Editing a minibinder against an archaeal peptidase A2 protein

The target was a peptidase A2 domain-containing protein from unclassified Euryarchaeota, possibly just one domain of it. Its binding site lay mostly on strands, with adjoining loops and a little helix, and mixed nonpolar side chains with acidic ones.

Target sequence: MGRQYVFIKLCNKERCVKNVKALIDTGSDLTIISSNTAKQLGYTPNSKMREWMASDKEPQLSPIFEEISLELGKPYTAKEKIEYVVVDDKPLDISEGEDMVIGLDFIQKVGMNIRVKRE

Starting minibinder: SEDARYVRYMLKNLIRQARIEGDEEIEKFFKRYLKKAEKIEKAGDPDDKEELLEILKDVNKVVAEIKNPLYRQIEKYFVKRLPSKELREILDQ

Computed backbone of the complex, before any changes:
């Protein structure tokens, strides 16, 4: 499959997860993390929930994290916060180590910052 | 039926949440009912409300006993969207 991946660092305040394999998906409005990544970031059963429509047209209600810090490594050295990140394993190929889908909410921020820094 | 489809959606979401939480017994419970709901939906019998109500009552009882509020939120979300008013009234227990 012709998938584009990046490896990023996620932080929920002081709790960080390094080397998260993230699929870049311009077709997703939302950024999504695996349940395993969520647990490492401090997931609790008191998380807020958000409804959304998955690509198979089935409605979902999923936990979210708010204000997650995302860092790209060298050469881009970008660090951005996303308003919220959805927890869901379904859009991920967990057996292949995919732990995140990066959606348009992040791509727009990272793309702009990366282009500015490179220039 | 459309009701059966949304009961299936509810159960899939409850199962997903149980996996996130690591609640293996709860996951197994919802999986049994998911199989029932899938059979009811596949059968296509327009007179399936009694079978679906049985599922909804059992699920409602278990969800009420779970201290994790996210299961209740999932239940409410999908039950409120069921086409049949009779089935939606399970939340008024």
């Amino acid at each position: 499959m012709g998938r584009q991946y990046v490896f990023i660092k996620l932080c929920n305040k002081e709790r960080c997860v390094k080397n998260v394999k993230a699929l870049i998906d311009t077709g997703s409005d939302l950024t999504i993390i695996s349940s395993n990544t969520a647990k490492q970031l401090g997931y609790t059963p008191n998380s807020k929930m958000r409804e959304w429509m998955a690509s198979d047209k089935e409605p979902q209600l999923s936990p979210i994290f708010e204000e997650i810090s995302l860092e790209l490594g060298k050469p881009y050295t970008a660090k951005e916060k996303i308003e919220y990140v959805v927890v869901d394993d379904k859009p991920l190929d967990i057996s292949e180590g995919e732990d995140m889908v990066i959606g348009l909410d992040f791509i727009q921020k990272v793309g702009m910052n990366i282009r500015v820094k490179r220039e | 039926s459309e009701d059966a489809r949304y009961v299936r959606y509810m159960l899939k979401n409850l199962i997903r949440q149980a996996r996130i939480e690591g609640d293996e017994e709860i996951e197994k419970f919802f999986k049994r009912y998911l199989k029932k709901a899938e059979k009811i939906e596949k059968a296509g019998d327009p007179d399936d409300k009694e079978e679906l109500l049985e599922i909804l009552k059992d699920v409602n009882k278990v969800v009420a006993e779970i201290k994790n509020p996210l299961y209740r939120q999932i239940e409410k979300y999908f039950v409120k969207r069921l086409p049949s008013k009779e089935l939606r009234e399970i939340l008024d227990q």

The binder met this site mainly through helices 1 and 4. All structures and binding changes were computed, not measured. Each variant was made by editing the template, meaning the best binder so far, and was compared with it.

1. The first variant combined Y9F, L70I and F78Y. Binder Y9 had rested on target E58 and P59, L70 on target P45 and M49, and F78 on target P59. In the model, this variant seemed to bind far less strongly than the template. No reliable pose emerged, so the loss could not be traced to any one edit or contact.

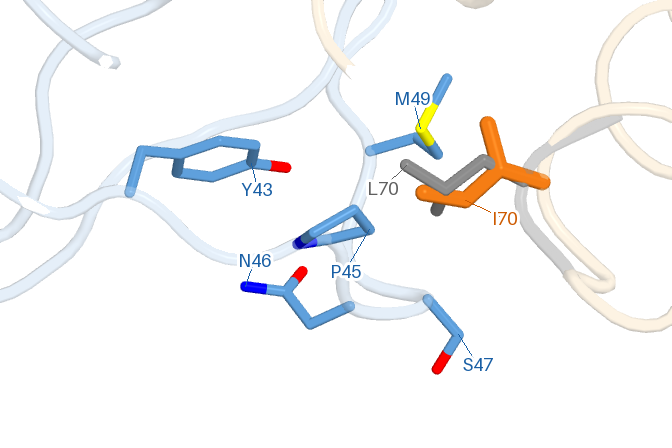
L70I near target Y43, P45 and M49, with the old side chain gray, the new one orange and target residues blue. Throughout, dashed lines are the polar contacts of just the one model drawn; the description keeps to bonds found in a majority of the models.

2. P69E replaced a helix 4 proline that only grazed target P45. With this edit, recognition of the target was predicted to continue about unaltered. The glutamate found no lasting partner, suggesting that this position contributed little, and the template was kept.

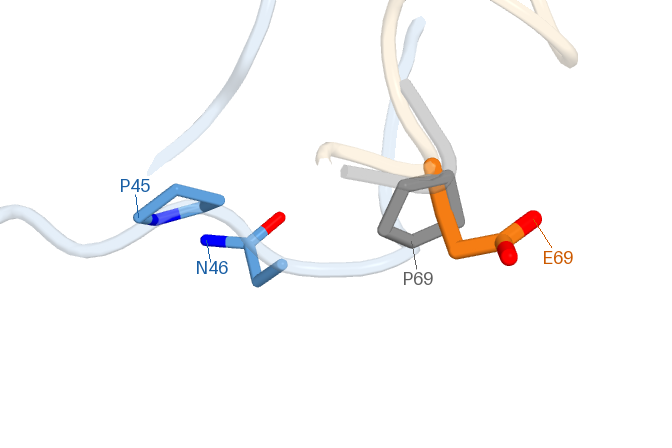
P69E beside target P45 and N46.

3. Y77F removed the hydroxyl from a helix 4 ring lying against target E51 and L61. The modelled interface was about as good as the template's, and the edit was not adopted here. Phenylalanine kept both contacts, so the hydroxyl was probably dispensable.

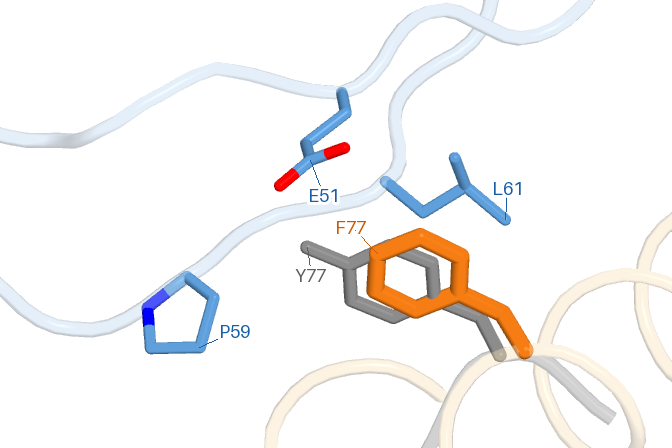
Y77F with target E51, P59 and L61.

4. K12R and R16Q, on helix 1, came together with Y77F. Binder K12 had formed a salt bridge with target E58 but sat near the like charge of target K90. Binder R16 had touched target Q60 and paired with D88, while binder Y77 lay on target E51 and L61. Predicted binding was higher, and this variant became the template. R12 took over the salt bridge to target D88, hydrogen-bonded to Q60 and leaned on K90. Q16 bonded to the side chain and backbone of target D89, which also gained a salt bridge from binder R19, and F77 added target P59. Since Y77F alone had changed little, the rearranged polar network was the likelier cause, though neither helix 1 edit was tested alone.

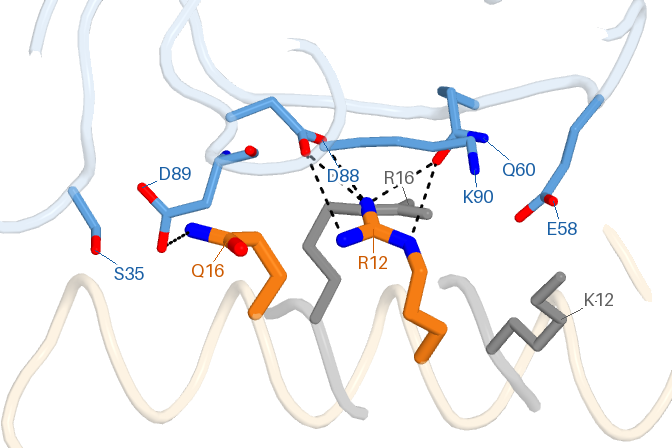
R16Q and K12R among target E58, Q60, D88, D89 and K90.

5. L70N put an amide on helix 4 where leucine had touched target N46, S47 and M49. It yielded a binder expected to grip more firmly than the template, and was carried forward. Asparagine stayed against target N46 and M49 and hydrogen-bonded to the backbone of S47. A polar side chain probably suited this loop because it could satisfy backbone groups that leucine could only cover.

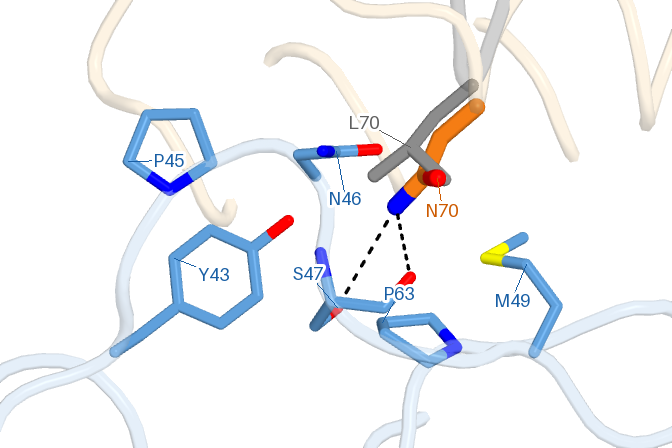
L70N beside target N46, S47 and M49.

6. Y9R exchanged the helix 1 ring resting on target E58 and P59 for a flexible, positive side chain. The variant appeared, by prediction, to bind less strongly than the template. Arginine paired with target E58 and bonded to Q60 and the P59 backbone, but also approached the positive K90. Repulsion and the loss of ring packing may have outweighed the new bonds.

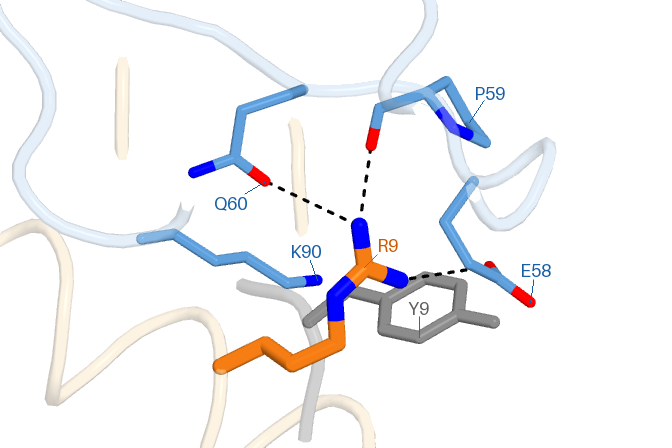
Y9R with target E58, P59, Q60 and K90.

7. F78L shrank a helix 4 residue that contacted target P59 and Q60. Recognition was expected to remain much the same, and the template stood. Leucine scarcely reached target P59, but new contacts elsewhere, including binder I74 against target L61, may have compensated.

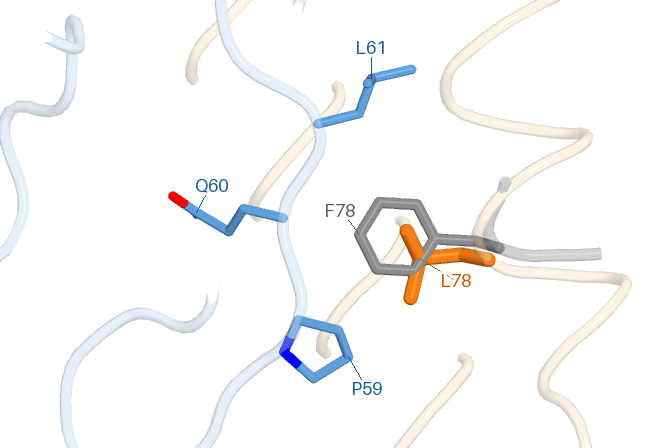
F78L near target P59, Q60 and L61.

8. Q17L replaced a helix 1 glutamine that hydrogen-bonded to target Y43. The computed interface was worse than the template's. Leucine lost that bond and settled against target P63, while binder E21 bonded to Y43 instead. A greasy side chain may have fitted this spot poorly, though the contacts did not clearly explain why.

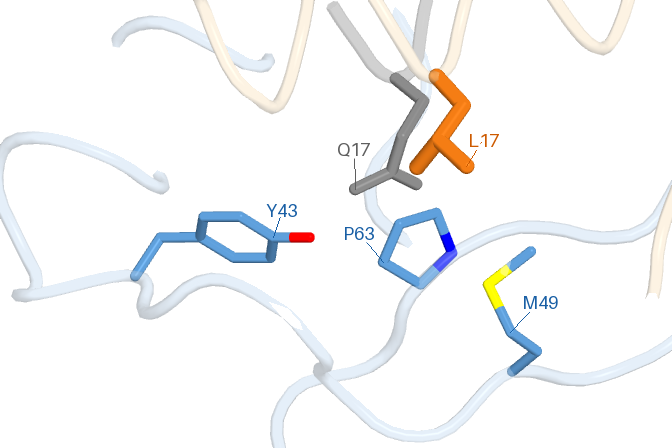
Q17L with target Y43, M49 and P63.

9. Q17S put a small polar residue in place of the same glutamine, the partner of target Y43. Predicted binding held steady, and glutamine stayed in the template. Serine also gave up the bond and only brushed target P63. The preceding penalty therefore probably came from leucine itself rather than from the missing hydrogen bond.

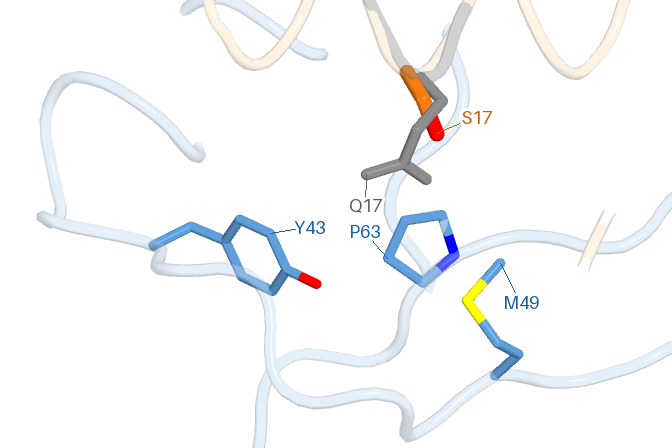
Q17S with target Y43, M49 and P63.

10. N70E lengthened and charged the residue that touched target N46 and M49 and bonded to the S47 backbone. The resulting binder was predicted to hold the target more firmly, and became the template. Glutamate bonded to the backbones of both N46 and S47 while lying along P45, S47 and M49. Its reach likely let the carboxylate accept bonds from the target loop's amide groups while its stem supplied packing.

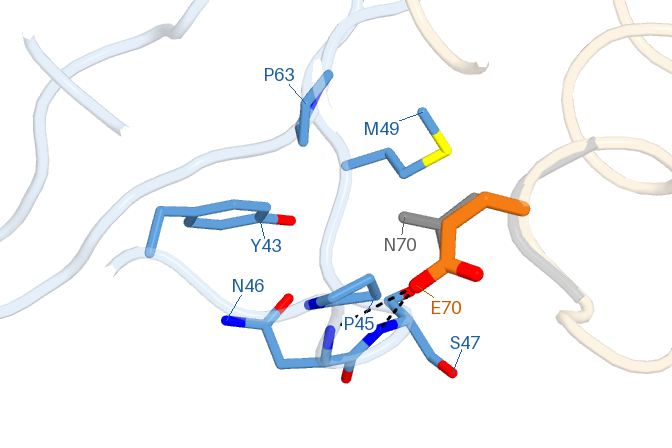
N70E beside target P45, N46, S47 and M49.

11. Q16D, I20T and F77Y were made together. Binder Q16 had bonded to target S35 and D89, I20 had nestled among target S35, Y43, P63 and V87, and F77 had covered target E51, P59 and L61. The modelled variant seemed to bind far less strongly, and had no dependable pose. An acid beside target D88 and D89, or a smaller polar residue in a largely nonpolar patch, could have been costly, but neither was isolated.

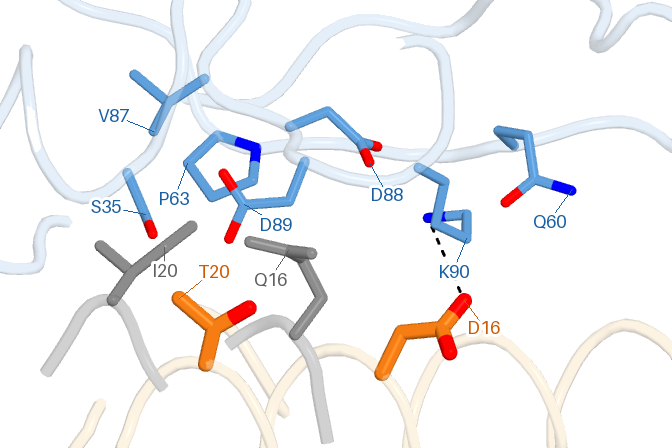
Q16D and I20T among target S35, P63, V87, D88 and D89.

12. Q73Y placed a ring on helix 4 where glutamine had bonded to the target S47 backbone and touched M49. Recognition was predicted to deteriorate sharply. Tyrosine retained only the M49 contact, and helix 1 lost bonds to target S35 and K39. The bulky ring may have both removed a loop anchor and disturbed the binder's seating.

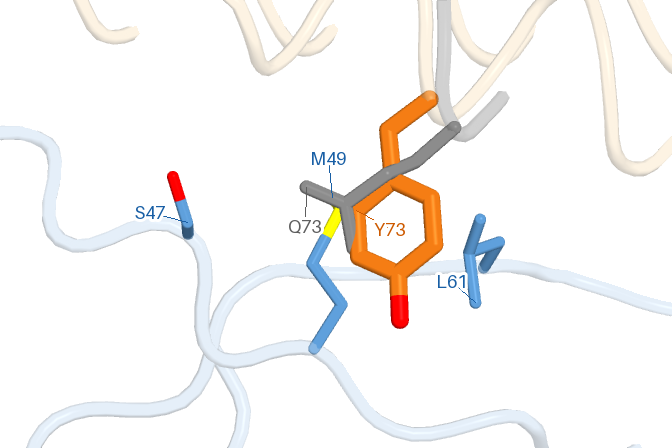
Q73Y near target S47, M49 and L61.

13. R8L removed a helix 1 charge that only skimmed target E58. The predicted interface was far worse than the template's. Leucine made no stable contact, and binder R12 lost its hold on target Q60, D88 and K90. R8 may thus have supported R12, one helical turn away, an effect its own slight contact would not have suggested.

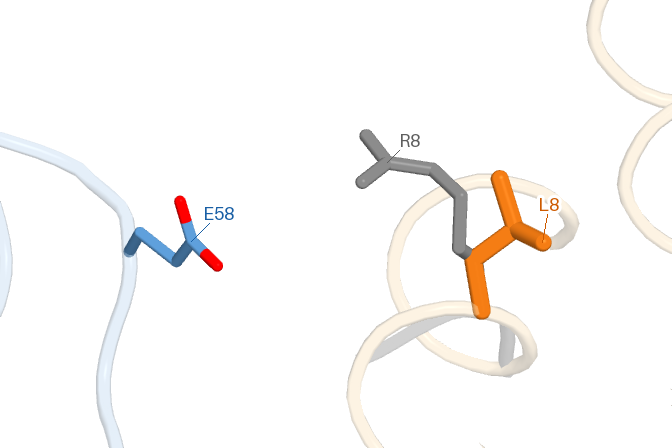
R8L beside target E58.

14. Y9N, R12T and R19N shortened three helix 1 side chains. Y9 had lain on target E58 and P59, R12 had engaged target Q60, D88 and K90, and R19 had met target S35, K39 and D89. Computed binding was lower. N9 bonded to target E58, P59 and Q60, and N19 to target S35 and K39, but T12 hardly reached target K90. The new hydrogen bonds apparently did not repay the lost ring and salt bridges.

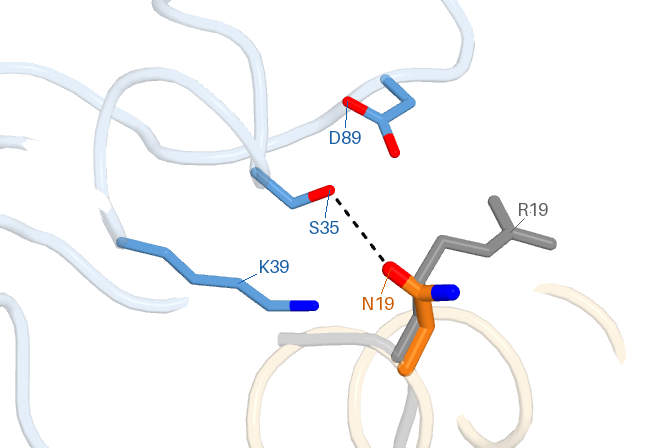
R19N with target S35, K39 and D89.

15. Q16H, Q73N and F77Q altered both contact helices. Q16 had bonded to target S35 and D89, Q73 to the target S47 backbone, and F77 had pressed on target E51, P59 and L61. The edits yielded a binder expected to grip far less firmly. The pose shifted: H16 kept contact but made no hydrogen bonds, N73 had no steady partner, and Q77 only grazed target N46 and M49. Any of these losses could have contributed.

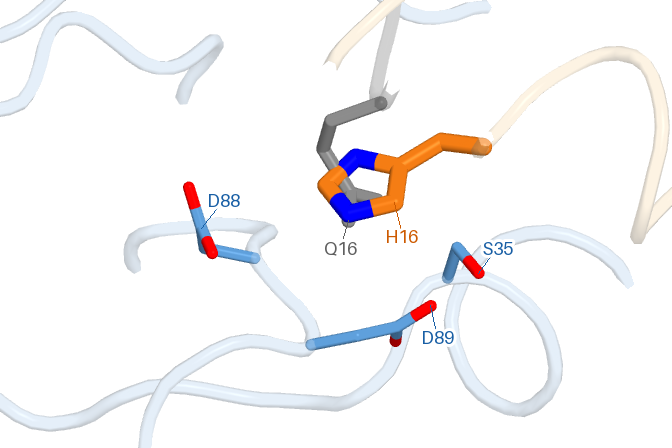
Q16H with target S35, D88 and D89.

16. Y6M, F78L and R81N changed two rings that touched target P59 and an arginine paired with target E51. This variant seemed, in the model, to bind far more weakly. M6 still met target P59, but L78 barely did, N81 lost the salt bridge, and binder R12 switched from target D88 to E58. Since F78L had been tolerated in an earlier template, the other edits or the combination were likelier causes.

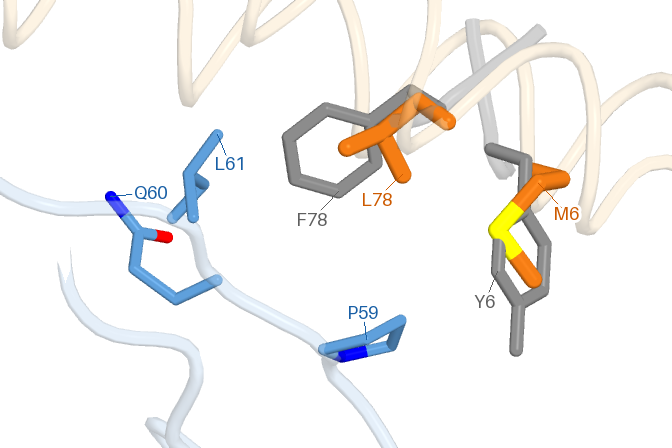
F78L and Y6M near target P59, Q60 and L61.

17. Y9W enlarged the ring lying over target E58 and P59. Recognition was predicted to stay about the same, and the template was retained. Tryptophan preserved both contacts and bonded to E58, a gain perhaps offset as binder Y6 left target P59 and binder F78 left target Q60.

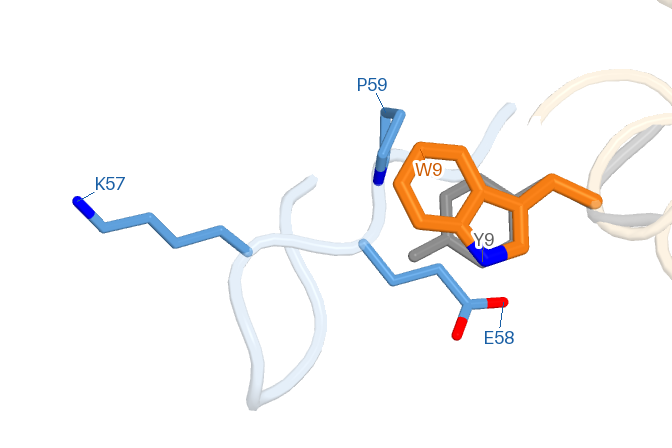
Y9W with target K57, E58 and P59.

The best design was variant 10, which carried K12R, R16Q, L70E and Y77F and was predicted to bind far better than the start, with a confidently modelled interface.

Final sequence: SEDARYVRYMLRNLIQQARIEGDEEIEKFFKRYLKKAEKIEKAGDPDDKEELLEILKDVNKVVAEIKNPEYRQIEKFFVKRLPSKELREILDQ

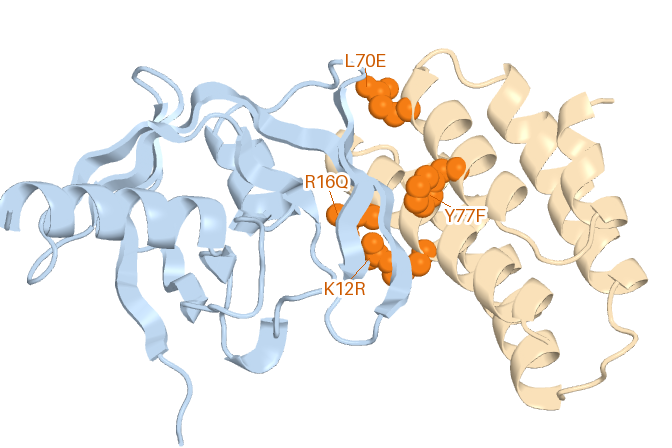
The final complex, with the target pale blue, the binder pale orange and side chains that differ from the start as orange spheres.

On binder helix 1, the predictions favored arginines at 12 and 19 facing target D88 and D89, with a neutral, hydrogen-bonding glutamine at 16 between them. They also favored keeping tyrosine or tryptophan at 9 over target P59, isoleucine at 20 in the nonpolar patch, and the supporting arginine at 8. On helix 4, they favored glutamate at 70 and glutamine at 73 to reach the backbone of target N46 and S47, an aromatic ring at 77 against target L61, and arginine at 81 beside target E51. Support for positions 12, 16, 19, 20 and 81, and for needing a ring at 77, rested on combined edits.

The predictions disfavored leucine at binder position 8 or 17, arginine at 9 and tyrosine at 73. Extra polar contacts tended to help when existing packing survived, and were a poor trade when they cost an aromatic ring.